# Nanobody mutations at the interface with an ArsR family regulator

## The starting interface

The starting design is a 122-residue nanobody modelled against a DNA-binding ArsR family transcriptional regulator from Mycobacteriales.

Target: MGRASADPPHTPSLVHPAAPDQAHLDAATGTFRMLSDPTRLHILWLLADAEADVSALIEAVGASRTAVSQHLAKLRFTGLVETRREGRRIIYRIRDGHLARLVREGLNHADHVVTGEPPHS

Starting design: QVQLVETGGGLVQPGGSLRLSCTASGFTFSDSIMYWVRQAPGKGLEWLSGIDDDGEFTSYARSVKGRFTISRDNAKNTLYLQMNSLQPDDTAVYFCVKFGFDMELDEYIEYWGQGTQVTVSS

Backbone model:
């Protein structure tokens, strides 16, 4: 964040927020690319509410077991979800509450687009 | 049956470069996450790099970041590791690894190639 130029006398002096560096831009765009698949977004939305195993996610999403398992592997590889073993089951959860919030806000925005209603408070 | 065949190893002088290839068969390569792992003489296994199914995301161990580059060509069912600035400490057997997800057991299963020897020596 910085200011290099003088403003006109009647224009308030501006404090610009620090610009994101390239590492933050890369991480953020990577996250958005992962969110851009409808099945992965649905999986993440479910995980934002509660952790789940593969069988629960397949049932809720209505996609094939193969597709859900591949999406989960990619989500784990990129660090957006984590796993723990519970007996013979692998339980998936979102690692970061900011990701869960981002997913919810994206779908809140989508609801506005689909219904034409103003964003709810 | 899953087969992974590594090639491209050999003897190289310090500071040199090598490109390893891993040719895959017996599975849908373009659906798989792939890794490179090495084992130096008398040492344990060291994970080096991974790449997702379409190559969009990669990751590297700190020891090789900036010197090694993982890539894939899904049309040729081939995984690559470009290794630059090689040093004697990089001497090892290098393995191509496929991580699969066993949907009946909800478990990851590893499939390994036979490995290719890289020796960095003057």
């Amino acid at each position: 964040m910085g200011r290099a130029s003088a403003d006109p006398p009647h224009t308030p002096s501006l404090v610009h927020p620090a610009a994101p560096d390239q590492a933050h831009l890369d991480a953020a765009t990577g996250t958005f690319r992962m969110l851009s698949d409808p099945t992965r977004l649905h999986i993440l939305w479910l995980l934002a509410d509660a952790e789940a195993d593969v069988s629960a996610l397949i049932e809720a999403v209505g996609a094939s077991r193969t597709a859900v398992s591949q999406h989960l592997a990619k989500l784990r590889f990129t660090g957006l979800v984590e796993t723990r073993r519970e007996g013979r089951r692998i339980i998936y959860r979102i690692r970061d509450g900011h990701l869960a919030r981002l997913v919810r806000e994206g779908l809140n925005h989508a609801d506005h687009v689909v219904t034409g209603e103003p964003p709810h408070s | 049956q899953v087969q992974l065949v590594e090639t491209g190893g050999g003897l190289v002088q310090p500071g040199g470069s090598l490109r390893l290839s891993c040719t895959a068969s017996g599975f849908t390569f373009s659906d798989s996450i792939m890794y490179w792992v090495r084992q130096a003489p008398g040492k344990g296994l060291e994970w080096l790099s991974g790449i997702d199914d379409d190559g969009e995301f990669t990751s590297y161990a700190r020891s090789v970041k900036g010197r090694f580059t993982i890539s894939r060509d899904n049309a040729k069912n081939t995984l690559y590791l470009q290794m630059n600035s090689l040093q004697p400490d990089d001497t090892a057997v290098y393995f191509c690894v496929k991580f699969g997800f066993d949907m009946e057991l909800d478990e990851y299963i590893e499939y390994w190639g036979q490995g290719t020897q890289v020796t960095v020596s003057s």

All structures and binding outcomes here are predictions, with no measurements behind them. Numbering is sequential along each chain and follows no antibody scheme.

All three binding loops (CDRs) engage the target. From CDR1 and CDR2, binder I33, Y35 and F57 gather around target F77. Binder D52, D53 and D54 form salt bridges with target K74, and binder E56 forms one with target R33. CDR3 reaches from the helix carrying target R65 and R76 to the strand carrying target R85. Each trial mutates the working design, the best binder up to that point.

## Around target F77

Trial 1 makes I33W+G50Y. Binder I33 rests against target A73 and F77, while binder G50 only grazes the latter. Predicted binding is much weaker, and the variant cannot be placed reliably. Two bulky rings probably crowd this patch, though their effects cannot be separated.

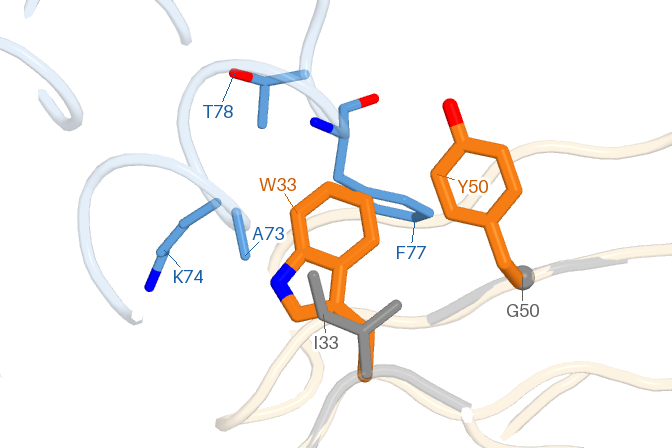
I33W+G50Y is laid onto the earlier pose, with old side chains gray, new ones orange and target A73, K74, F77 and T78 blue. Each close-up shows one of several predicted models, with close polar atoms joined by dashes; a bond that most other predictions lack is treated as absent in the text.

In trial 2, G50D+F57I changes the same glycine and a ring that contacts target G30, M34, K74, F77 and T78. Computed binding goes down sharply, again without a dependable pose. Losing the broad ring or placing a charge beside target F77 could be responsible.

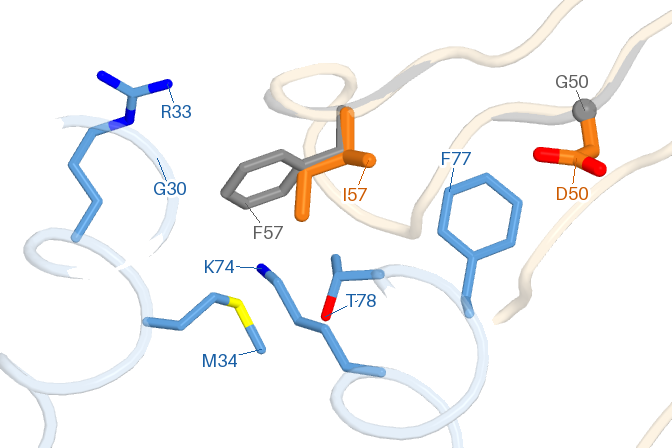
G50D+F57I is laid onto the earlier pose near target G30, M34, F77 and T78.

Trial 3 combines I51R+S59G+E107D. The first two positions brush target F77, and binder E107 forms a salt bridge with target R85. The variant scores below the working design. Its pose is too uncertain for contacts to explain why.

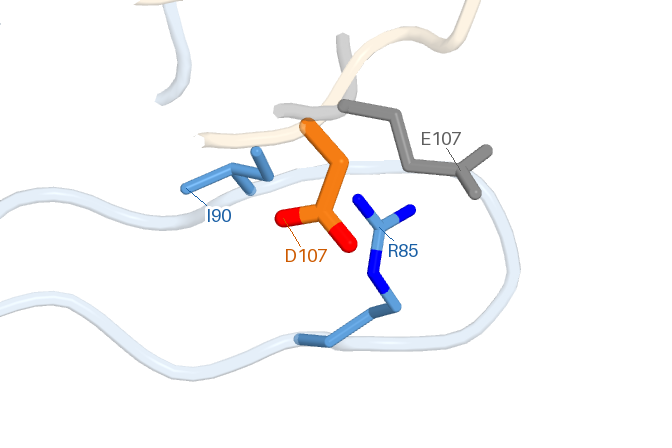
E107D is shown with target R85 and I90.

## CDR3 along the target helix

Trial 4 introduces F99E+Y108W. Binder F99 has no stable partner on the target, and binder Y108 lies against target A73 and R76. Predicted affinity is higher, and both mutations join the working design. The new E99 forms a salt bridge with target R76, while the tryptophan contacts target A73 and I90 and hydrogen-bonds to target Y92. Charge pairing and the larger ring may both contribute.

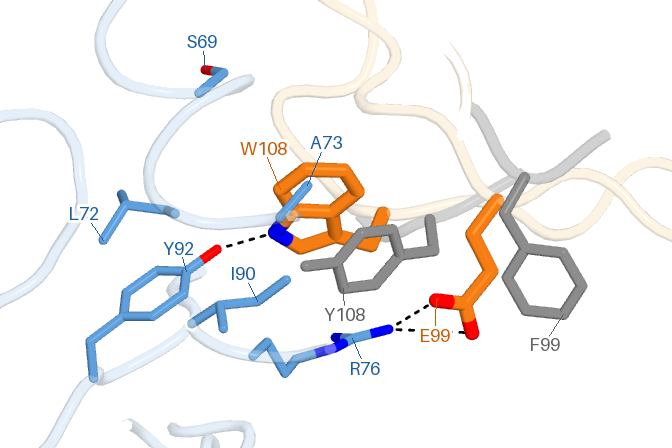
F99E+Y108W is shown with target A73, R76, I90 and Y92.

Trial 5 tests M103F alone, replacing a methionine that sits against target R65 and T66. Computed binding goes up substantially, and the mutation is kept. The ring contacts target R65 and S69, and binder D106 gains backbone-mediated hydrogen bonds with target R85 and I90. A flat, less flexible side chain may seat CDR3 better against both helix and strands.

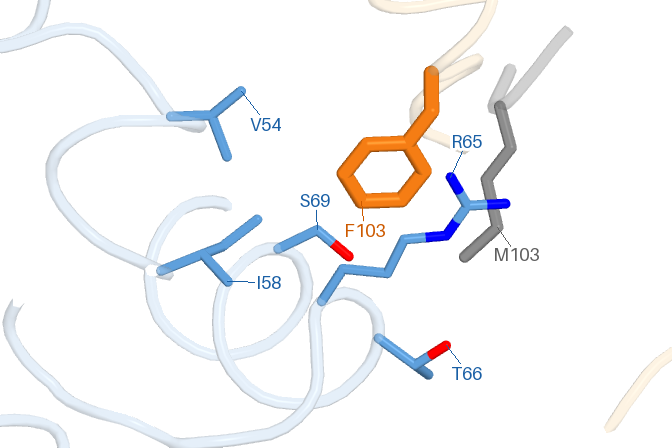
M103F is shown with target V54, I58, R65, T66 and S69.

## CDR1 beside target Q70

In trial 6, S32Y+I33V alters a serine with no lasting target contact and the isoleucine on target A73 and F77. Predicted affinity is much lower. The tyrosine skims target Q70, the valine retains only target F77, and binder D31 loses its hydrogen bond to target Q70. Reduced packing and the lost bond are both plausible costs.

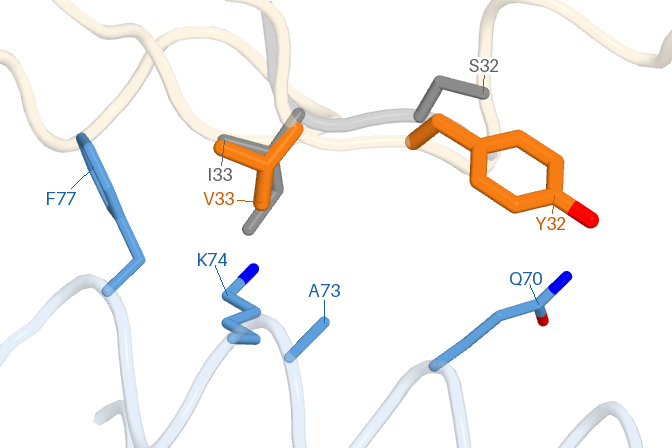
S32Y+I33V is shown with target Q70, A73, K74 and F77.

Trial 7 makes S32Y+I109V, at two positions that do not steadily engage the target. The variant scores far below the working design. The tyrosine settles against target Q70 as binder D31 loses its hold there, and binder F103 trades target S69 for I58. The valine remains unengaged, so any effect it has is probably indirect.

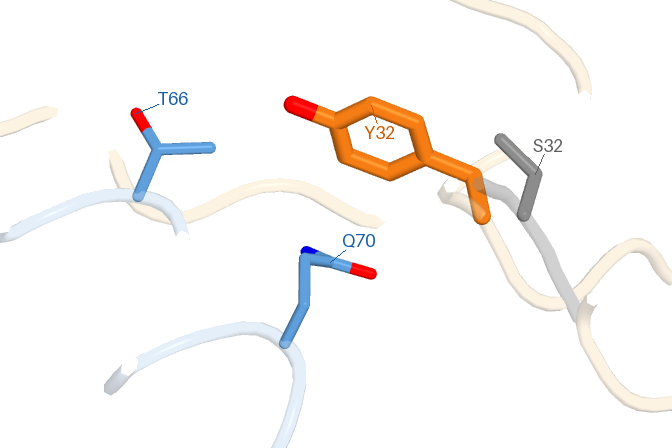
S32Y is shown beside target T66 and Q70.

Trial 8 isolates S32Y, replacing only the unengaged serine. It is predicted to diminish binding. The ring again takes over contact with target Q70 from binder D31. Binder D106 also loses its backbone hydrogen bond to target R85 and approaches the like-charged target D53. In this background, the added packing apparently fails to repay the lost hydrogen bonds.

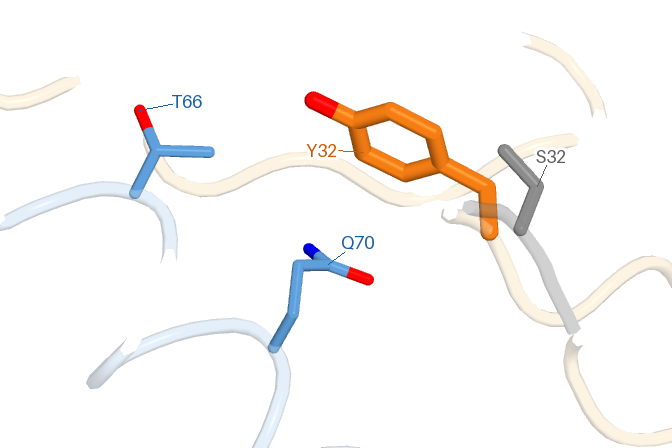
The single mutation S32Y is shown with target T66 and Q70.

Trial 9, S32Y+E107K, pairs that mutation with a charge reversal at the glutamate bridging to target R85. Predicted binding is weaker. The tyrosine once more replaces binder D31 at target Q70, and the lysine finds no steady partner. Lysine cannot form a salt bridge with arginine, which may add to the cost.

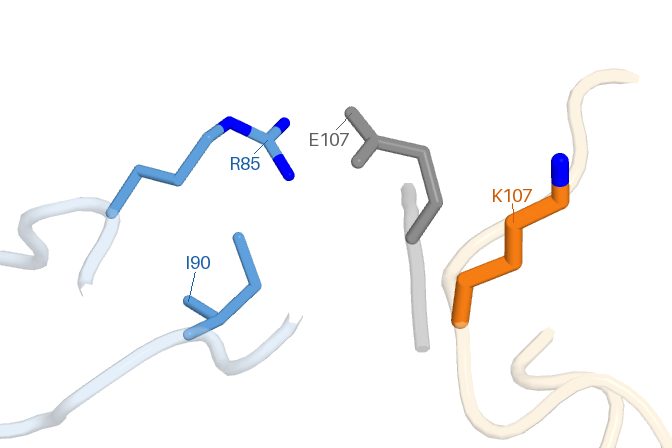
E107K is shown with target R85 and I90.

## The target F77 patch and R85 strand

Trial 10 makes F57P, at the ring spanning target G30, M34, K74, F77 and T78. Computed binding goes down steeply. Proline holds none of these contacts, and the neighbouring binder E56 loses its salt bridge to target R33. The ring appears to be an anchor, and proline's restricted backbone may also reshape CDR2.

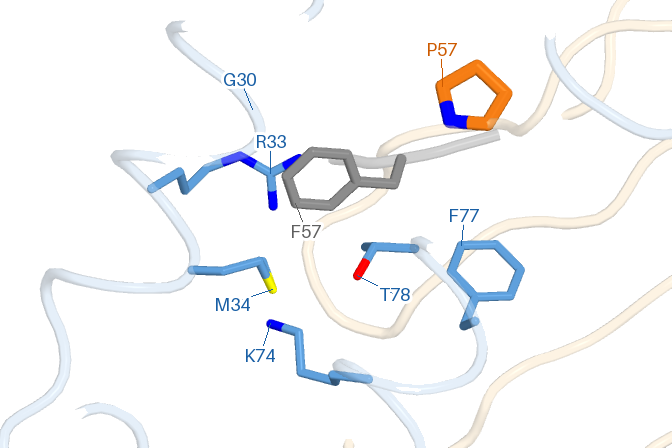
F57P is shown with target G30, R33, M34, K74, F77 and T78.

In trial 11, D31N+I33V+E107K changes the residues that meet, respectively, target Q70, target A73 and F77, and target R85. Predicted affinity is lower. Asparagine and valine preserve their predecessors' contacts, but lysine only brushes target R85 and I90, and binder F57 slips off target K74. The missing salt bridge is a likely contributor, though it is not isolated here.

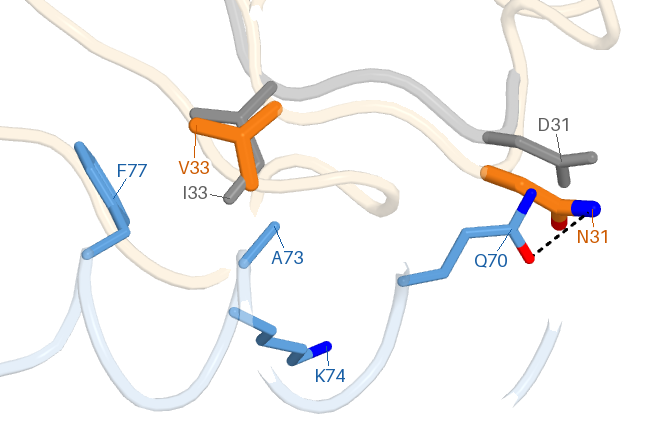
D31N and I33V are shown with target Q70, A73, K74 and F77.

Trial 12 changes only the partner of target R85, through E107M. The variant scores below the working design. Methionine makes glancing contact with target R85 and I90, and binder D106 loses its backbone hydrogen bond to that arginine. Since methionine is similar in length to glutamate, the negative charge seems to be what matters.

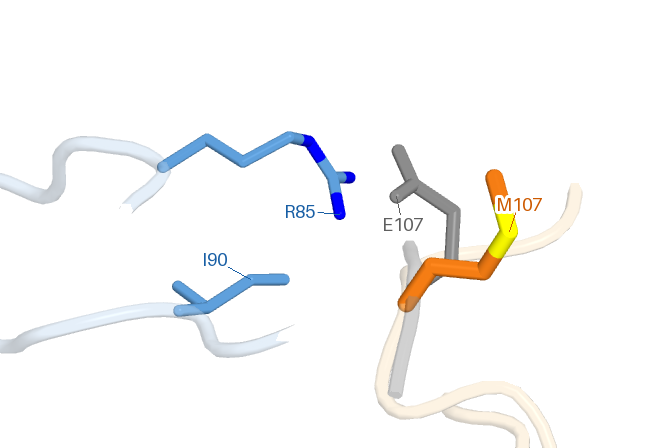
E107M is shown with target R85 and I90.

Trial 13 combines I33V+E107K+I109V, altering the contact with target A73 and F77, the bridge to target R85 and an unengaged position. Predicted binding is far weaker. Binder V33 keeps both partners and adds target K74, but the salt bridge disappears. Binder F101 and F103 leave target S69, and binder D31 loses its hydrogen bond. Binder F103 also leaves that serine in trial 7, hinting that I109V may disturb CDR3 indirectly.

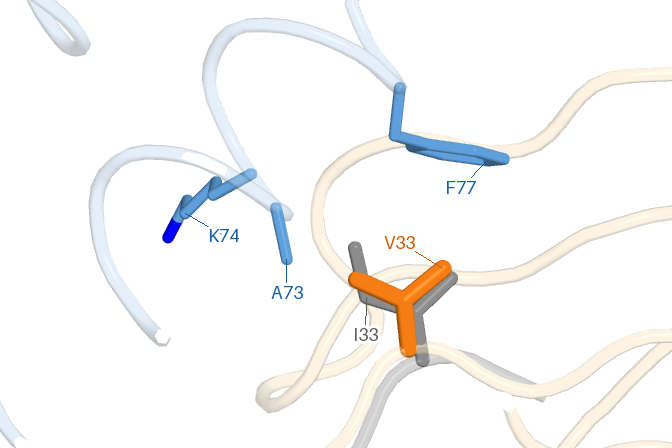
I33V is shown with target A73, K74 and F77.

## Around target Q70, K74 and R76

Trial 14 makes D31N+E107K+E110Y. Binder D31 hydrogen-bonds to target Q70, binder E107 pairs with target R85, and binder E110 has no regular contact. Computed binding is essentially unchanged, so the working design stays. Asparagine touches target Q70 without the hydrogen bond, lysine grazes target I90, and tyrosine grazes target R76. D31N or E110Y may offset the lost salt bridge, although the contacts do not show how.

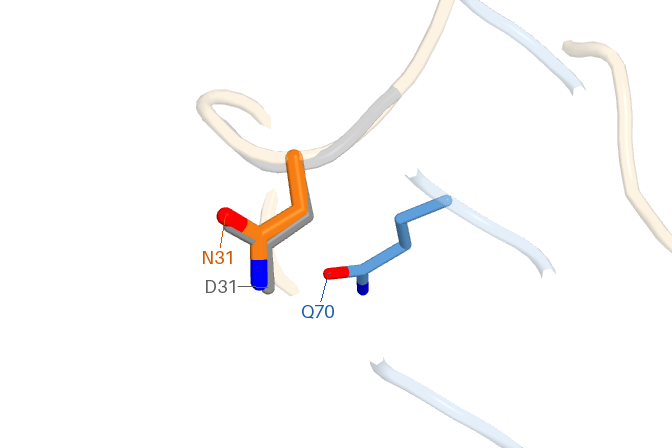
D31N is shown with target Q70.

Trial 15 makes D31N+S32Y+E110Y, changing the partner of target Q70 and two unengaged residues. The combination is predicted to boost binding, and all three mutations are carried forward. Binder N31 rests on target Q70, binder Y32 brushes target T66 and Q70, and binder Y110 brushes target R76. Binder W108 also gains contact with target S69. These modest changes do not clearly explain the gain. Because S32Y alone is unfavorable, its effect may depend on the accompanying mutations or be outweighed by them.

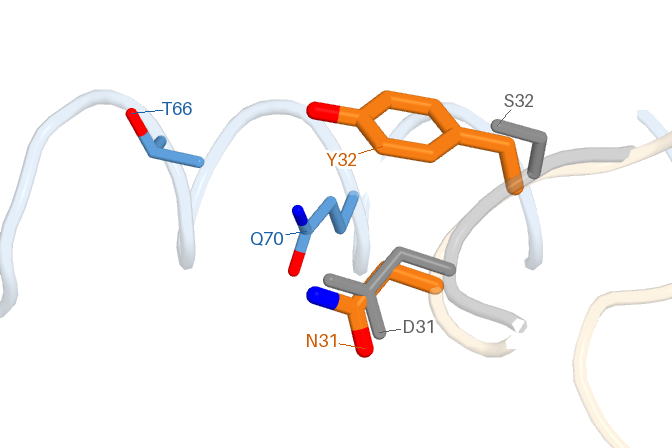
D31N and S32Y are shown with target T66 and Q70.

In trial 16, D53N+F57M+E99D alters the acid paired with target K74, the broadly packed CDR2 ring and the acid paired with target R76. Predicted affinity is much lower. Asparagine offers target K74 a hydrogen bond in place of a salt bridge. Methionine covers most of the ring's patch but misses that lysine, while aspartate keeps the bridge to target R76. Reduced engagement of target K74 may be responsible, as may the loss of CDR3 contacts with target S69 and R85.

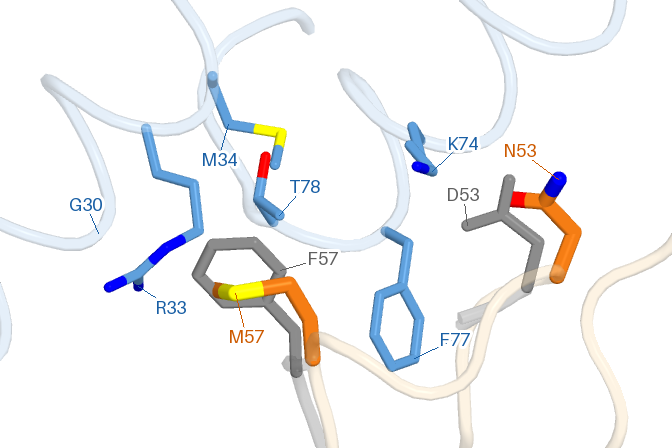
D53N and F57M are shown with target R33, M34, K74 and F77.

Trial 17 makes N31D+I33V+Y110K. Binder N31 contacts target Q70, binder I33 contacts target A73 and F77, and binder Y110 lightly touches target R76. The variant scores far below the working design. Aspartate scarcely reaches target Q70, valine loses target A73, and lysine has no stable contact. Binder W108 also loses its packing against target L72 and Y92. Looser packing and a positive charge near target R76 could both contribute.

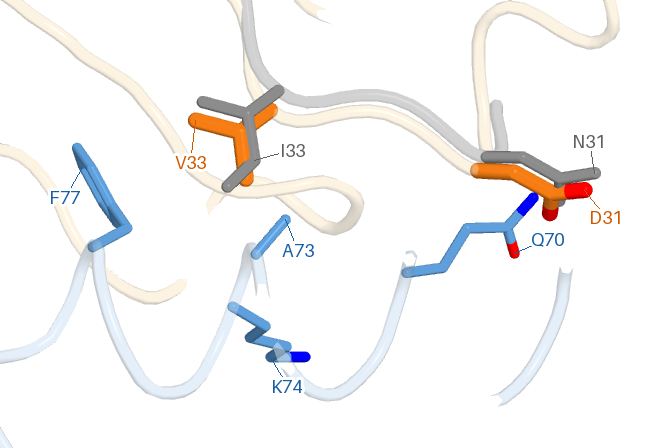
N31D and I33V are shown with target Q70, A73, K74 and F77.

## The whole interface

The best design comes from trial 15 and carries D31N+S32Y+F99E+M103F+Y108W+E110Y. Its predicted binding is much stronger than that of the starting design, and its interface is modelled with confidence.

Final design: QVQLVETGGGLVQPGGSLRLSCTASGFTFSNYIMYWVRQAPGKGLEWLSGIDDDGEFTSYARSVKGRFTISRDNAKNTLYLQMNSLQPDDTAVYFCVKEGFDFELDEWIYYWGQGTQVTVSS

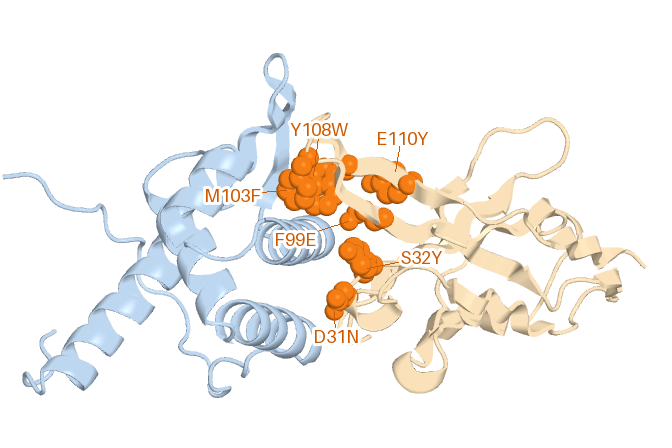
The final complex shows the target in pale blue and the binder in pale orange, with side chains that differ from the start as orange spheres.

The predictions favor hydrophobic packing combined with acids that meet the target's basic residues. Around target F77, the preferred binder residues are isoleucine at 33, glycine at 50 and phenylalanine at 57, alongside the untested Y35. In CDR3, phenylalanine at 103 is the one individually isolated gain, while tryptophan at 108 and glutamate at 99 are favored as a pair. The acids at binder positions 52 to 54 meet target K74, binder E56 meets target R33, and binder E99 meets target R76. Glutamate is also preferred at binder position 107, although its bridge to target R85 is not among the final model's steady contacts. Binder N31, Y32 and Y110 are supported only as a set.

The predictions argue against placing large rings at both binder positions 33 and 50, replacing the ring at 57, removing the negative charge at 107, or introducing Y32 beside D31. Every variant with valine at binder position 33 or 109 also has weaker predicted binding, though neither mutation is tested alone.